Designing an antibody against a bacterial CopC domain

Our target is a bacterial protein containing a CopC domain, a fold generally associated with copper handling.

Here is its sequence: MKKVGWALALALLTGTALAGPIASAVPHFALQASDPEADATVSEVREVRLWFSQVPQEGSALIRLVGPSGDLIETGELQSDPHDGRVVFVTLETPLGNGDYTVRWRGIGDDGHVVRGEFGFTVSAER

And here is the starting antibody Fv: VH: QVQLVQSGAEVKKPGSSVKVSCKTSGGIFSFNSINWVRQAPGQGPEWMGRVDSVIDRINYAQKFQGRITITADKSTSTAYMELSSLTSEDTAIYYCARTKPGTPASQMDYWGQGTLVTVSS VL: QSVLTQPPSASGTPGQRVTISCSGSSSNIGSKKVNWYQHLPGTAPKLLMSSNNKRPSGVPARFSGSKSGTSASLAISGLRSEDEADYYCASGDSSGIFVVFGGGTKLTVL

This is the structural model for those sequences.
Amino acid sequence: MKKVGWALALALLTGTALAGPIASAVPHFALQASDPEADATVSEVREVRLWFSQVPQEGSALIRLVGPSGDLIETGELQSDPHDGRVVFVTLETPLGNGDYTVRWRGIGDDGHVVRGEFGFTVSAER
Amino acid sequence: QVQLVQSGAEVKKPGSSVKVSCKTSGGIFSFNSINWVRQAPGQGPEWMGRVDSVIDRINYAQKFQGRITITADKSTSTAYMELSSLTSEDTAIYYCARTKPGTPASQMDYWGQGTLVTVSS
Amino acid sequence: QSVLTQPPSASGTPGQRVTISCSGSSSNIGSKKVNWYQHLPGTAPKLLMSSNNKRPSGVPARFSGSKSGTSASLAISGLRSEDEADYYCASGDSSGIFVVFGGGTKLTVL
Repeated sequence: MKKVGWALALALLTGTALAGPIASAVPHFALQASDPEADATVSEVREVRLWFSQVPQEGSALIRLVGPSGDLIETGELQSDPHDGRVVFVTLETPLGNGDYTVRWRGIGDDGHVVRGEFGFTVSAER
Repeated sequence: QVQLVQSGAEVKKPGSSVKVSCKTSGGIFSFNSINWVRQAPGQGPEWMGRVDSVIDRINYAQKFQGRITITADKSTSTAYMELSSLTSEDTAIYYCARTKPGTPASQMDYWGQGTLVTVSS
Repeated sequence: QSVLTQPPSASGTPGQRVTISCSGSSSNIGSKKVNWYQHLPGTAPKLLMSSNNKRPSGVPARFSGSKSGTSASLAISGLRSEDEADYYCASGDSSGIFVVFGGGTKLTVL
């Protein structure tokens, strides 16, 4: 096992009970940050970018964008950042209209459990 | 349990600078997004700025732009706030607080104990 | 002078219900979520209410929050002496990136 935290955790699989914390260097799969940020108001959105705590299992990450009326907004295919597989994004070919949007996401981390979440942002083109 | 521990109280002369530290511990996201908030005697809290260490983004309140520098050291899980050109009006308790990951910026779920900075001649 | 307006003080007797108001504008509370903080002297501030009306884990059900238009309200039912504290509202600004606070309300339990 080549992840630093997992190597240490693997050394504890025998139950040898150093009851003190072996800090898992590999946390639960979770969302760390987003762009747009949660509850932000922005004038333009060209992509929705998510930073996860782990590289999601291949093919498991999903980003969906829901518009102000509840309709699913079309996006490009989900991509990973070529320099950091924990970062995923979708692109938007057409500008978003004004209103409140919801990002719904999911992914599967090292433990195989599906993790889901959502957050909102607002588009308000400047006048 | 997430904890934010700040550096100790300081007494400063007008015109000098102060740098307050905020070391985080106790959680995998404890260091993601650290805000600085101050409260002067008899006044309400005042948001000063934030560093997001995941995306390396820093935002400053306009009032402090030009005098404030917020930095982060990922290797020590420590955020810093430096305020320059101090006046007596900068006498306050300075807090660090984290934004809960994946939530709006104003949702600060854990706070440091506060650092009293007194500016006097 | 704070961006959000709160009464500087409030009071009640044990068992009463007390409401603390927070007034903003369309540039903050009107479009952004409100959080409430409890600040007991000598301790770190504590997140008491998030996202207008959500109680964080460990906050008693006698605390509730609401938002209407450009105003928000924190209600404390069954008032107890340990509720004596300073209470602050907060919201994002119009961008949702910057944070604005109320001036605070000192709650006294008589």

The site runs along the target's strands and loops from L31 to T41, taking in the acidic D35, E37 and D39, with W51, S53 and T122 alongside. Numbering is sequential along each chain, including VH and VL. Every structure and every effect on binding here is a computed estimate, untested by experiment. Each design is compared with the best so far, which I'll call the incumbent.

We begin in CDR-H2 with VH R57K, and predicted affinity falls far below the incumbent's. The arginine forms salt bridges with the target's D35 and E37; with lysine, no reliable binding pose emerges. The charge is unchanged, so what probably matters is arginine's reach and its broad guanidinium group, which can engage two carboxylates.

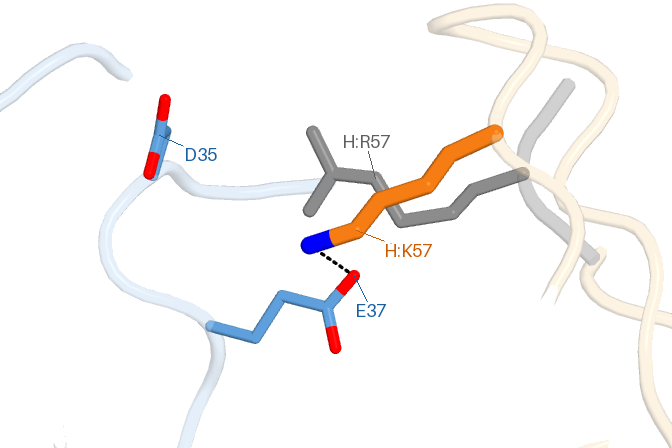
VH R57K beside the target's D35 and E37, with the old side chain gray, the new one orange and target residues blue. Only one of the repeated predictions is pictured each time, with dashes for its possible hydrogen bonds; the text follows the consensus of the predictions, so the two can differ.

In the same loop, VH I55F performs far worse in the model. Isoleucine rests against the target's W51. Pairing two aromatic rings sounds attractive, but the complex no longer settles into a credible arrangement, perhaps because the ring needs more room.

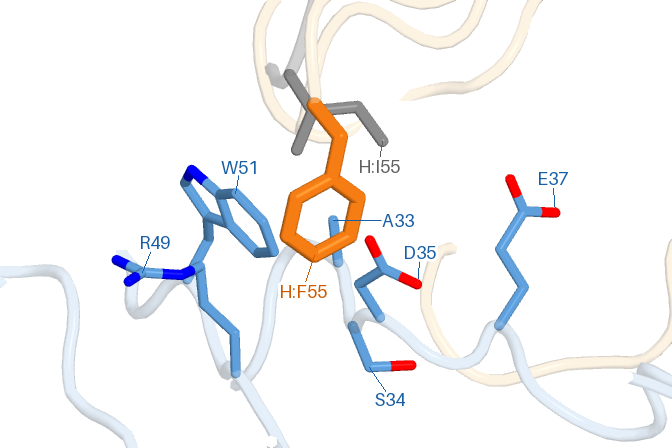
VH I55F overlaid on the earlier pose, near the target's D35, E37 and W51.

Once VH P104R is introduced in CDR-H3, the antibody becomes a much weaker predicted binder. Proline lies against the target's D39. Arginine might have paired with that acid, yet its placement is uncertain. The loop may depend on proline's compact, rigid ring.

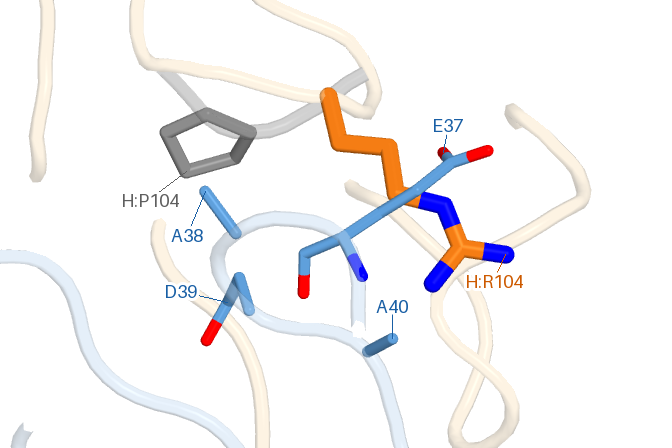
VH P104R overlaid on the earlier pose, near the target's A38 and D39.

VH P101R should bind far less tightly than the incumbent. This proline only grazes the target's L31 and Q32, but replacing it leaves no dependable pose. A residue with little contact may still shape its loop.

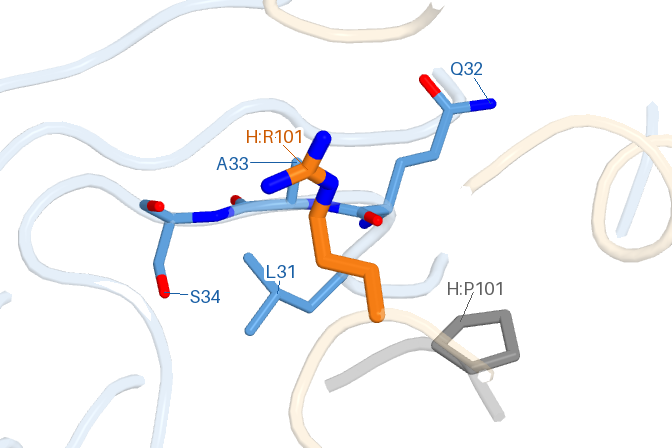
VH P101R overlaid on the earlier pose, near the target's L31 and Q32.

Back in CDR-H2, computed affinity drops steeply with VH R50T. The arginine sits at the fringe of the target's E37, and the threonine variant has no convincing docking. A long, positive side chain plausibly helps near this acid even without close contact.

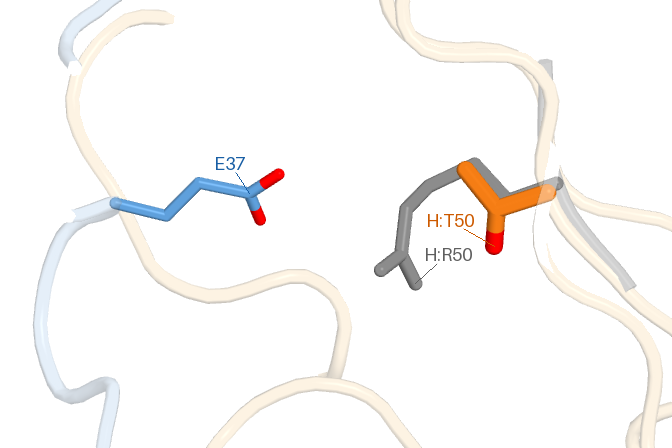
VH R50T overlaid on the earlier pose, near the target's E37.

Over in CDR-L3, VL I97W fares worse than the incumbent in the prediction. Isoleucine packs against the target's E37. Tryptophan instead hydrogen-bonds to the backbone of the target's G70 and leans on L72, with the antibody in a different pose. The indole may be too large for the original fit.

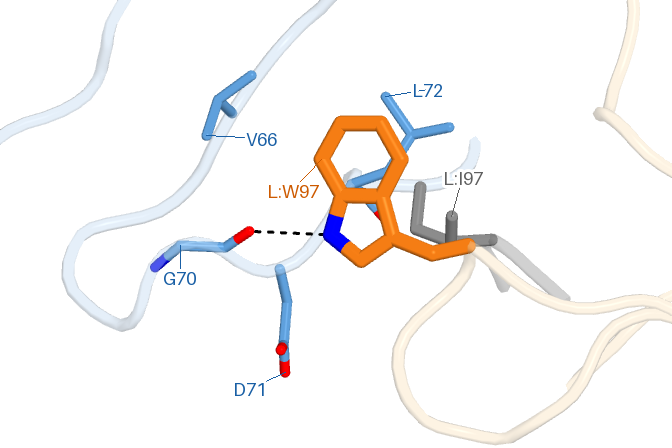
VL I97W near the target's G70 and L72, with the earlier binder overlaid.

With VL K32V in CDR-L1, we get a far weaker binder in silico. Lysine donates a hydrogen bond to the target's T41. Valine's short hydrocarbon side chain cannot do that, which may be why the model finds no trustworthy pose.

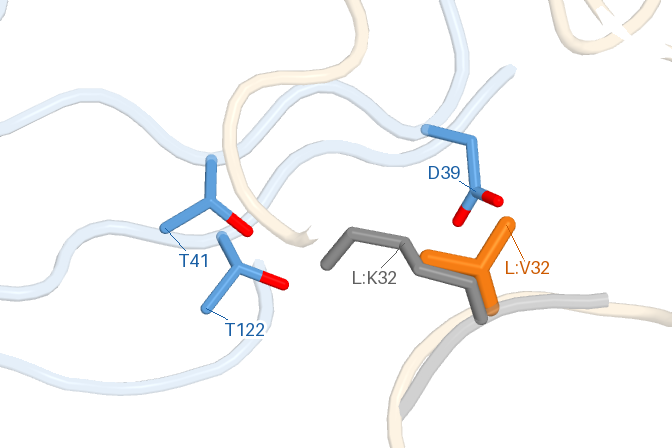
VL K32V overlaid on the earlier pose, near the target's D39 and T41.

VH P101H is expected to bind much less tightly. As with arginine, proline's light touch on the target's L31 and Q32 gives way to an unresolved complex. Both replacements are larger and free the backbone, so either crowding or lost rigidity could be responsible.

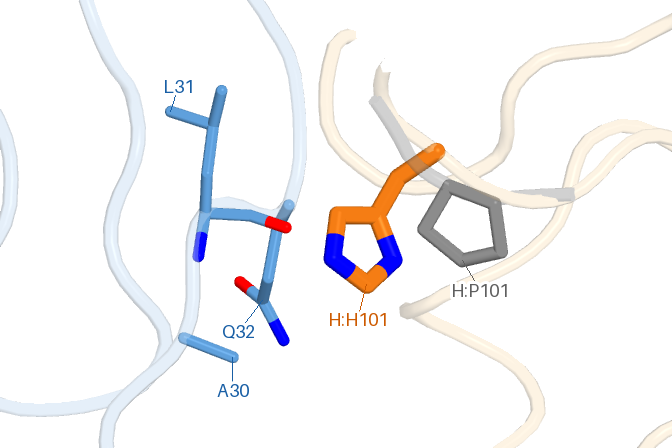
VH P101H near the target's A30, L31 and Q32.

With VH T103I, modeled affinity declines. Both side chains merely brush the target's A38, so the local contact explains little. Elsewhere, VH R57 gains packing on E37 but loses its salt bridge to D35, VH I28 leaves the target's P27, and VL K33 loses its backbone hydrogen bond to D39.

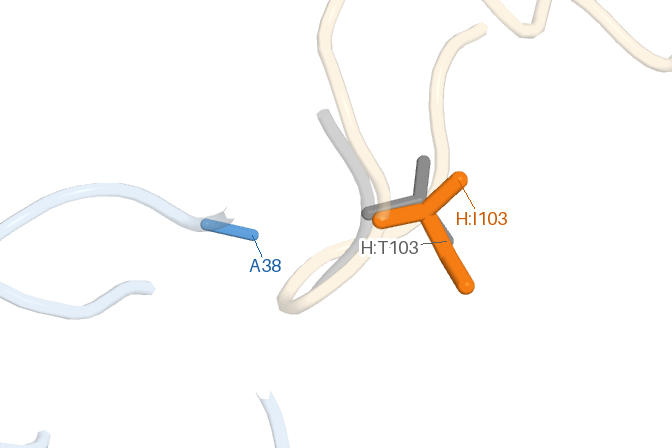
VH T103I beside the target's A38.

VL G96H performs far worse in the calculation. This CDR-L3 glycine just skims the target's D39 and A40, and histidine yields no well-defined pose. There may be little space for a side chain, or the turn may need glycine's flexibility.

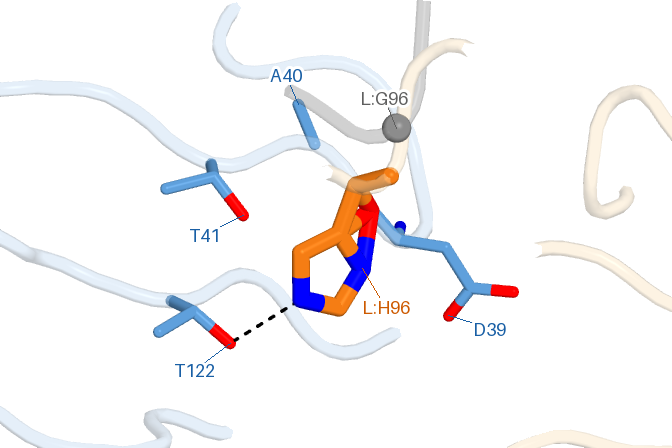
VL G96H near the target's D39, A40 and T41.

Once VL I97L is introduced, the antibody becomes a tighter predicted binder, and this is our new incumbent. Leucine keeps the packing on the target's E37, while VH P104 gains contact with A38 and VL K32 with D39. Unlike tryptophan, leucine changes the shape without adding bulk, which seems to let neighboring loops settle closer.

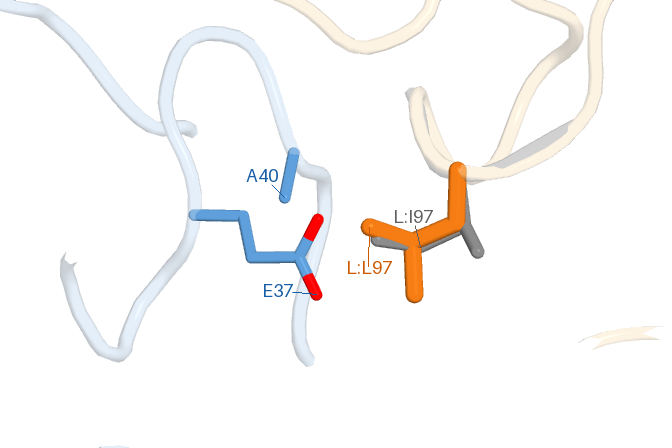
VL I97L near the target's E37 and A40, with the earlier binder overlaid.

On that background, VH G102L should bind far less tightly. Glycine in CDR-H3 lies lightly against the target's L31, Q32 and A38. Leucine does pack on L31 and A33, but the pose shifts. VL K32 trades packing on D39 for a hydrogen bond to its backbone, VH P101 loses Q32, and VH P104 loses A38. The new side chain appears to act as a wedge.

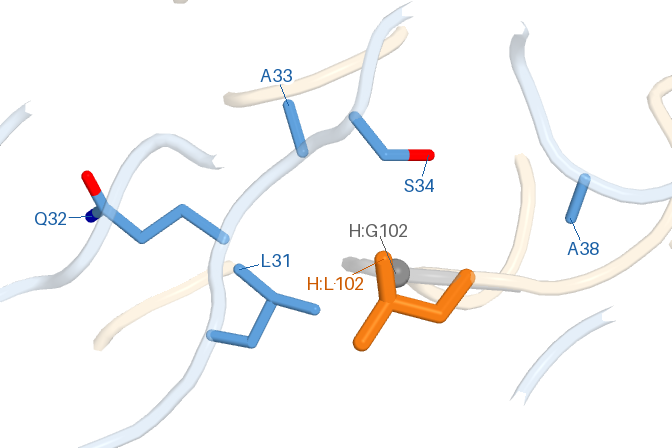
VH G102L among the target's L31, Q32, A33 and A38.

In CDR-H1, VH F29D sharply lowers computed affinity. Phenylalanine covers the target's A30, Q32 and S53, whereas aspartate offers a hydrogen bond to Q32. The pose moves and VL K32 loses its packing on D39. The polar contact apparently cannot repay the lost aromatic surface.

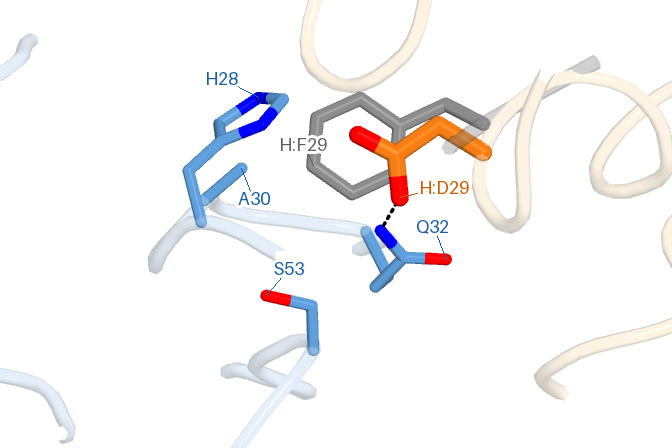
VH F29D near the target's A30, Q32 and S53, with the earlier binder overlaid.

Next door, VH I28T performs better in the model and is carried forward. Threonine packs on the target's P27, as isoleucine did, and VL K32 gains a hydrogen bond to the backbone of D39. Meanwhile VH F29 lets go of Q32 and S53, and VH P104 of A38. This mixed exchange doesn't clearly explain the gain.

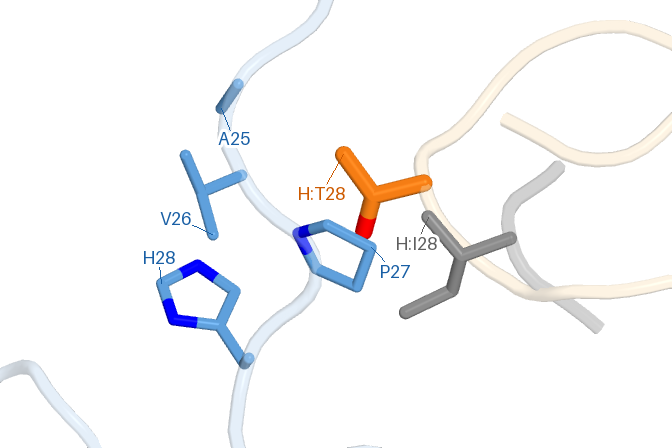
VH I28T beside the target's P27.

Now VH F29D comes again, and this time it makes a tighter predicted binder, so we keep it. With VH T28 in place, the phenylalanine has no steady contact with the target, and aspartate only brushes Q32. Presumably there is now no packing to sacrifice, and a polar residue suits an exposed spot. The same edit can have opposite effects in different backgrounds.

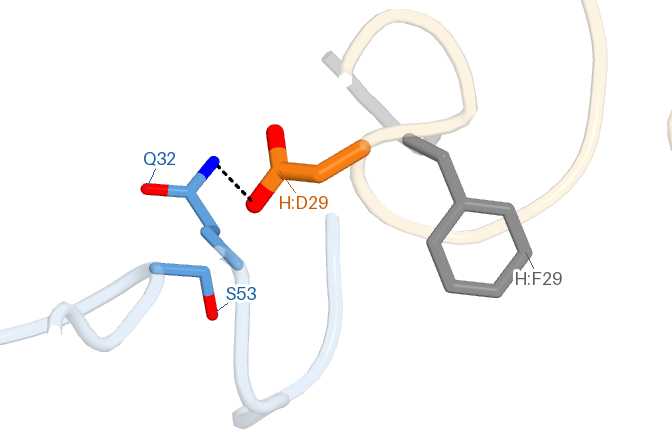
VH F29D near the target's Q32 and S53.

VH D52H in CDR-H2 is expected to bind more tightly, and becomes the incumbent. Aspartate barely reaches the target's A33; histidine lightly touches Q32, A33 and E37. VH N32 gains a hydrogen bond to Q32, VH I55 packs on E37, and VH P104 regains A38, although VH V54 loses Q32. Removing a negative charge near E37 may be what helps.

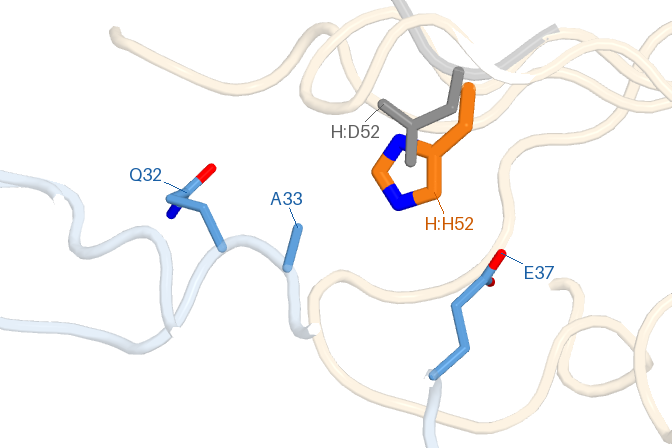
VH D52H near the target's Q32, A33 and E37, with the earlier binder overlaid.

With VH R50Y, predicted affinity drops far below the incumbent's. By now the arginine forms a salt bridge with the target's E37, and tyrosine replaces it with a hydrogen bond. VH N32 also loses its hydrogen bonds to Q32, and VH R57 its bridge to D35. Like threonine, tyrosine is neutral, which suggests that the charge matters.

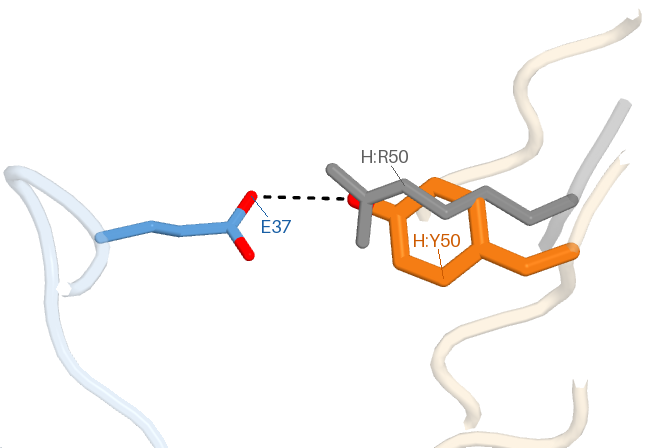
VH R50Y beside the target's E37.

The best design therefore carries VH I28T/F29D/D52H and VL I97L. It has a confidently modeled interface and is predicted to bind far better than the start.

Its sequence is: VH: QVQLVQSGAEVKKPGSSVKVSCKTSGGTDSFNSINWVRQAPGQGPEWMGRVHSVIDRINYAQKFQGRITITADKSTSTAYMELSSLTSEDTAIYYCARTKPGTPASQMDYWGQGTLVTVSS VL: QSVLTQPPSASGTPGQRVTISCSGSSSNIGSKKVNWYQHLPGTAPKLLMSSNNKRPSGVPARFSGSKSGTSASLAISGLRSEDEADYYCASGDSSGLFVVFGGGTKLTVL

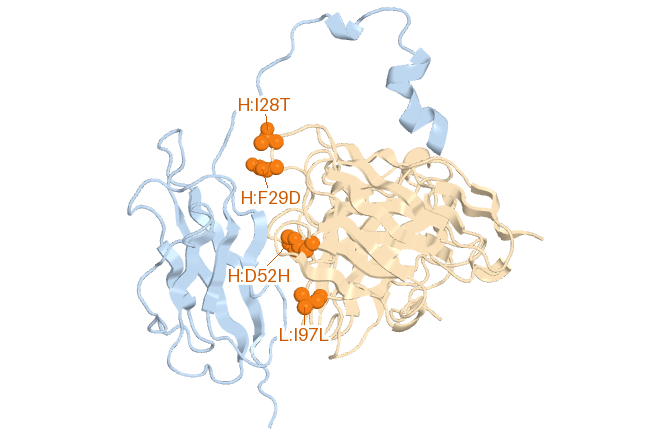
The final complex, with the target pale blue, the binder pale orange and side chains that differ from the start shown as orange spheres.

So what does this target want? The predictions favor arginines at VH 50 and 57 facing its E37 and D35, with histidine rather than an acid at nearby VH 52. They favor medium-sized aliphatic side chains for packing: VH V54 and I55 on the target's W51, and VL L97 on E37. Polar contacts hold the ends, with VH N32 bonding to the target's Q32, VL K32 to D39 and T41, and the backbones of VL K33, S94 and S95 joining that same stretch. At the edge, VH T28 is preferred, and VH D29 helps only once the phenylalanine there has disengaged.

The models argue against neutralizing those arginines, swapping VH R57 for lysine, or putting large rings at VH 55 or VL 97. They also favor keeping VH P101, G102, T103 and P104 and VL G96, where every bulkier replacement tried lowers predicted binding.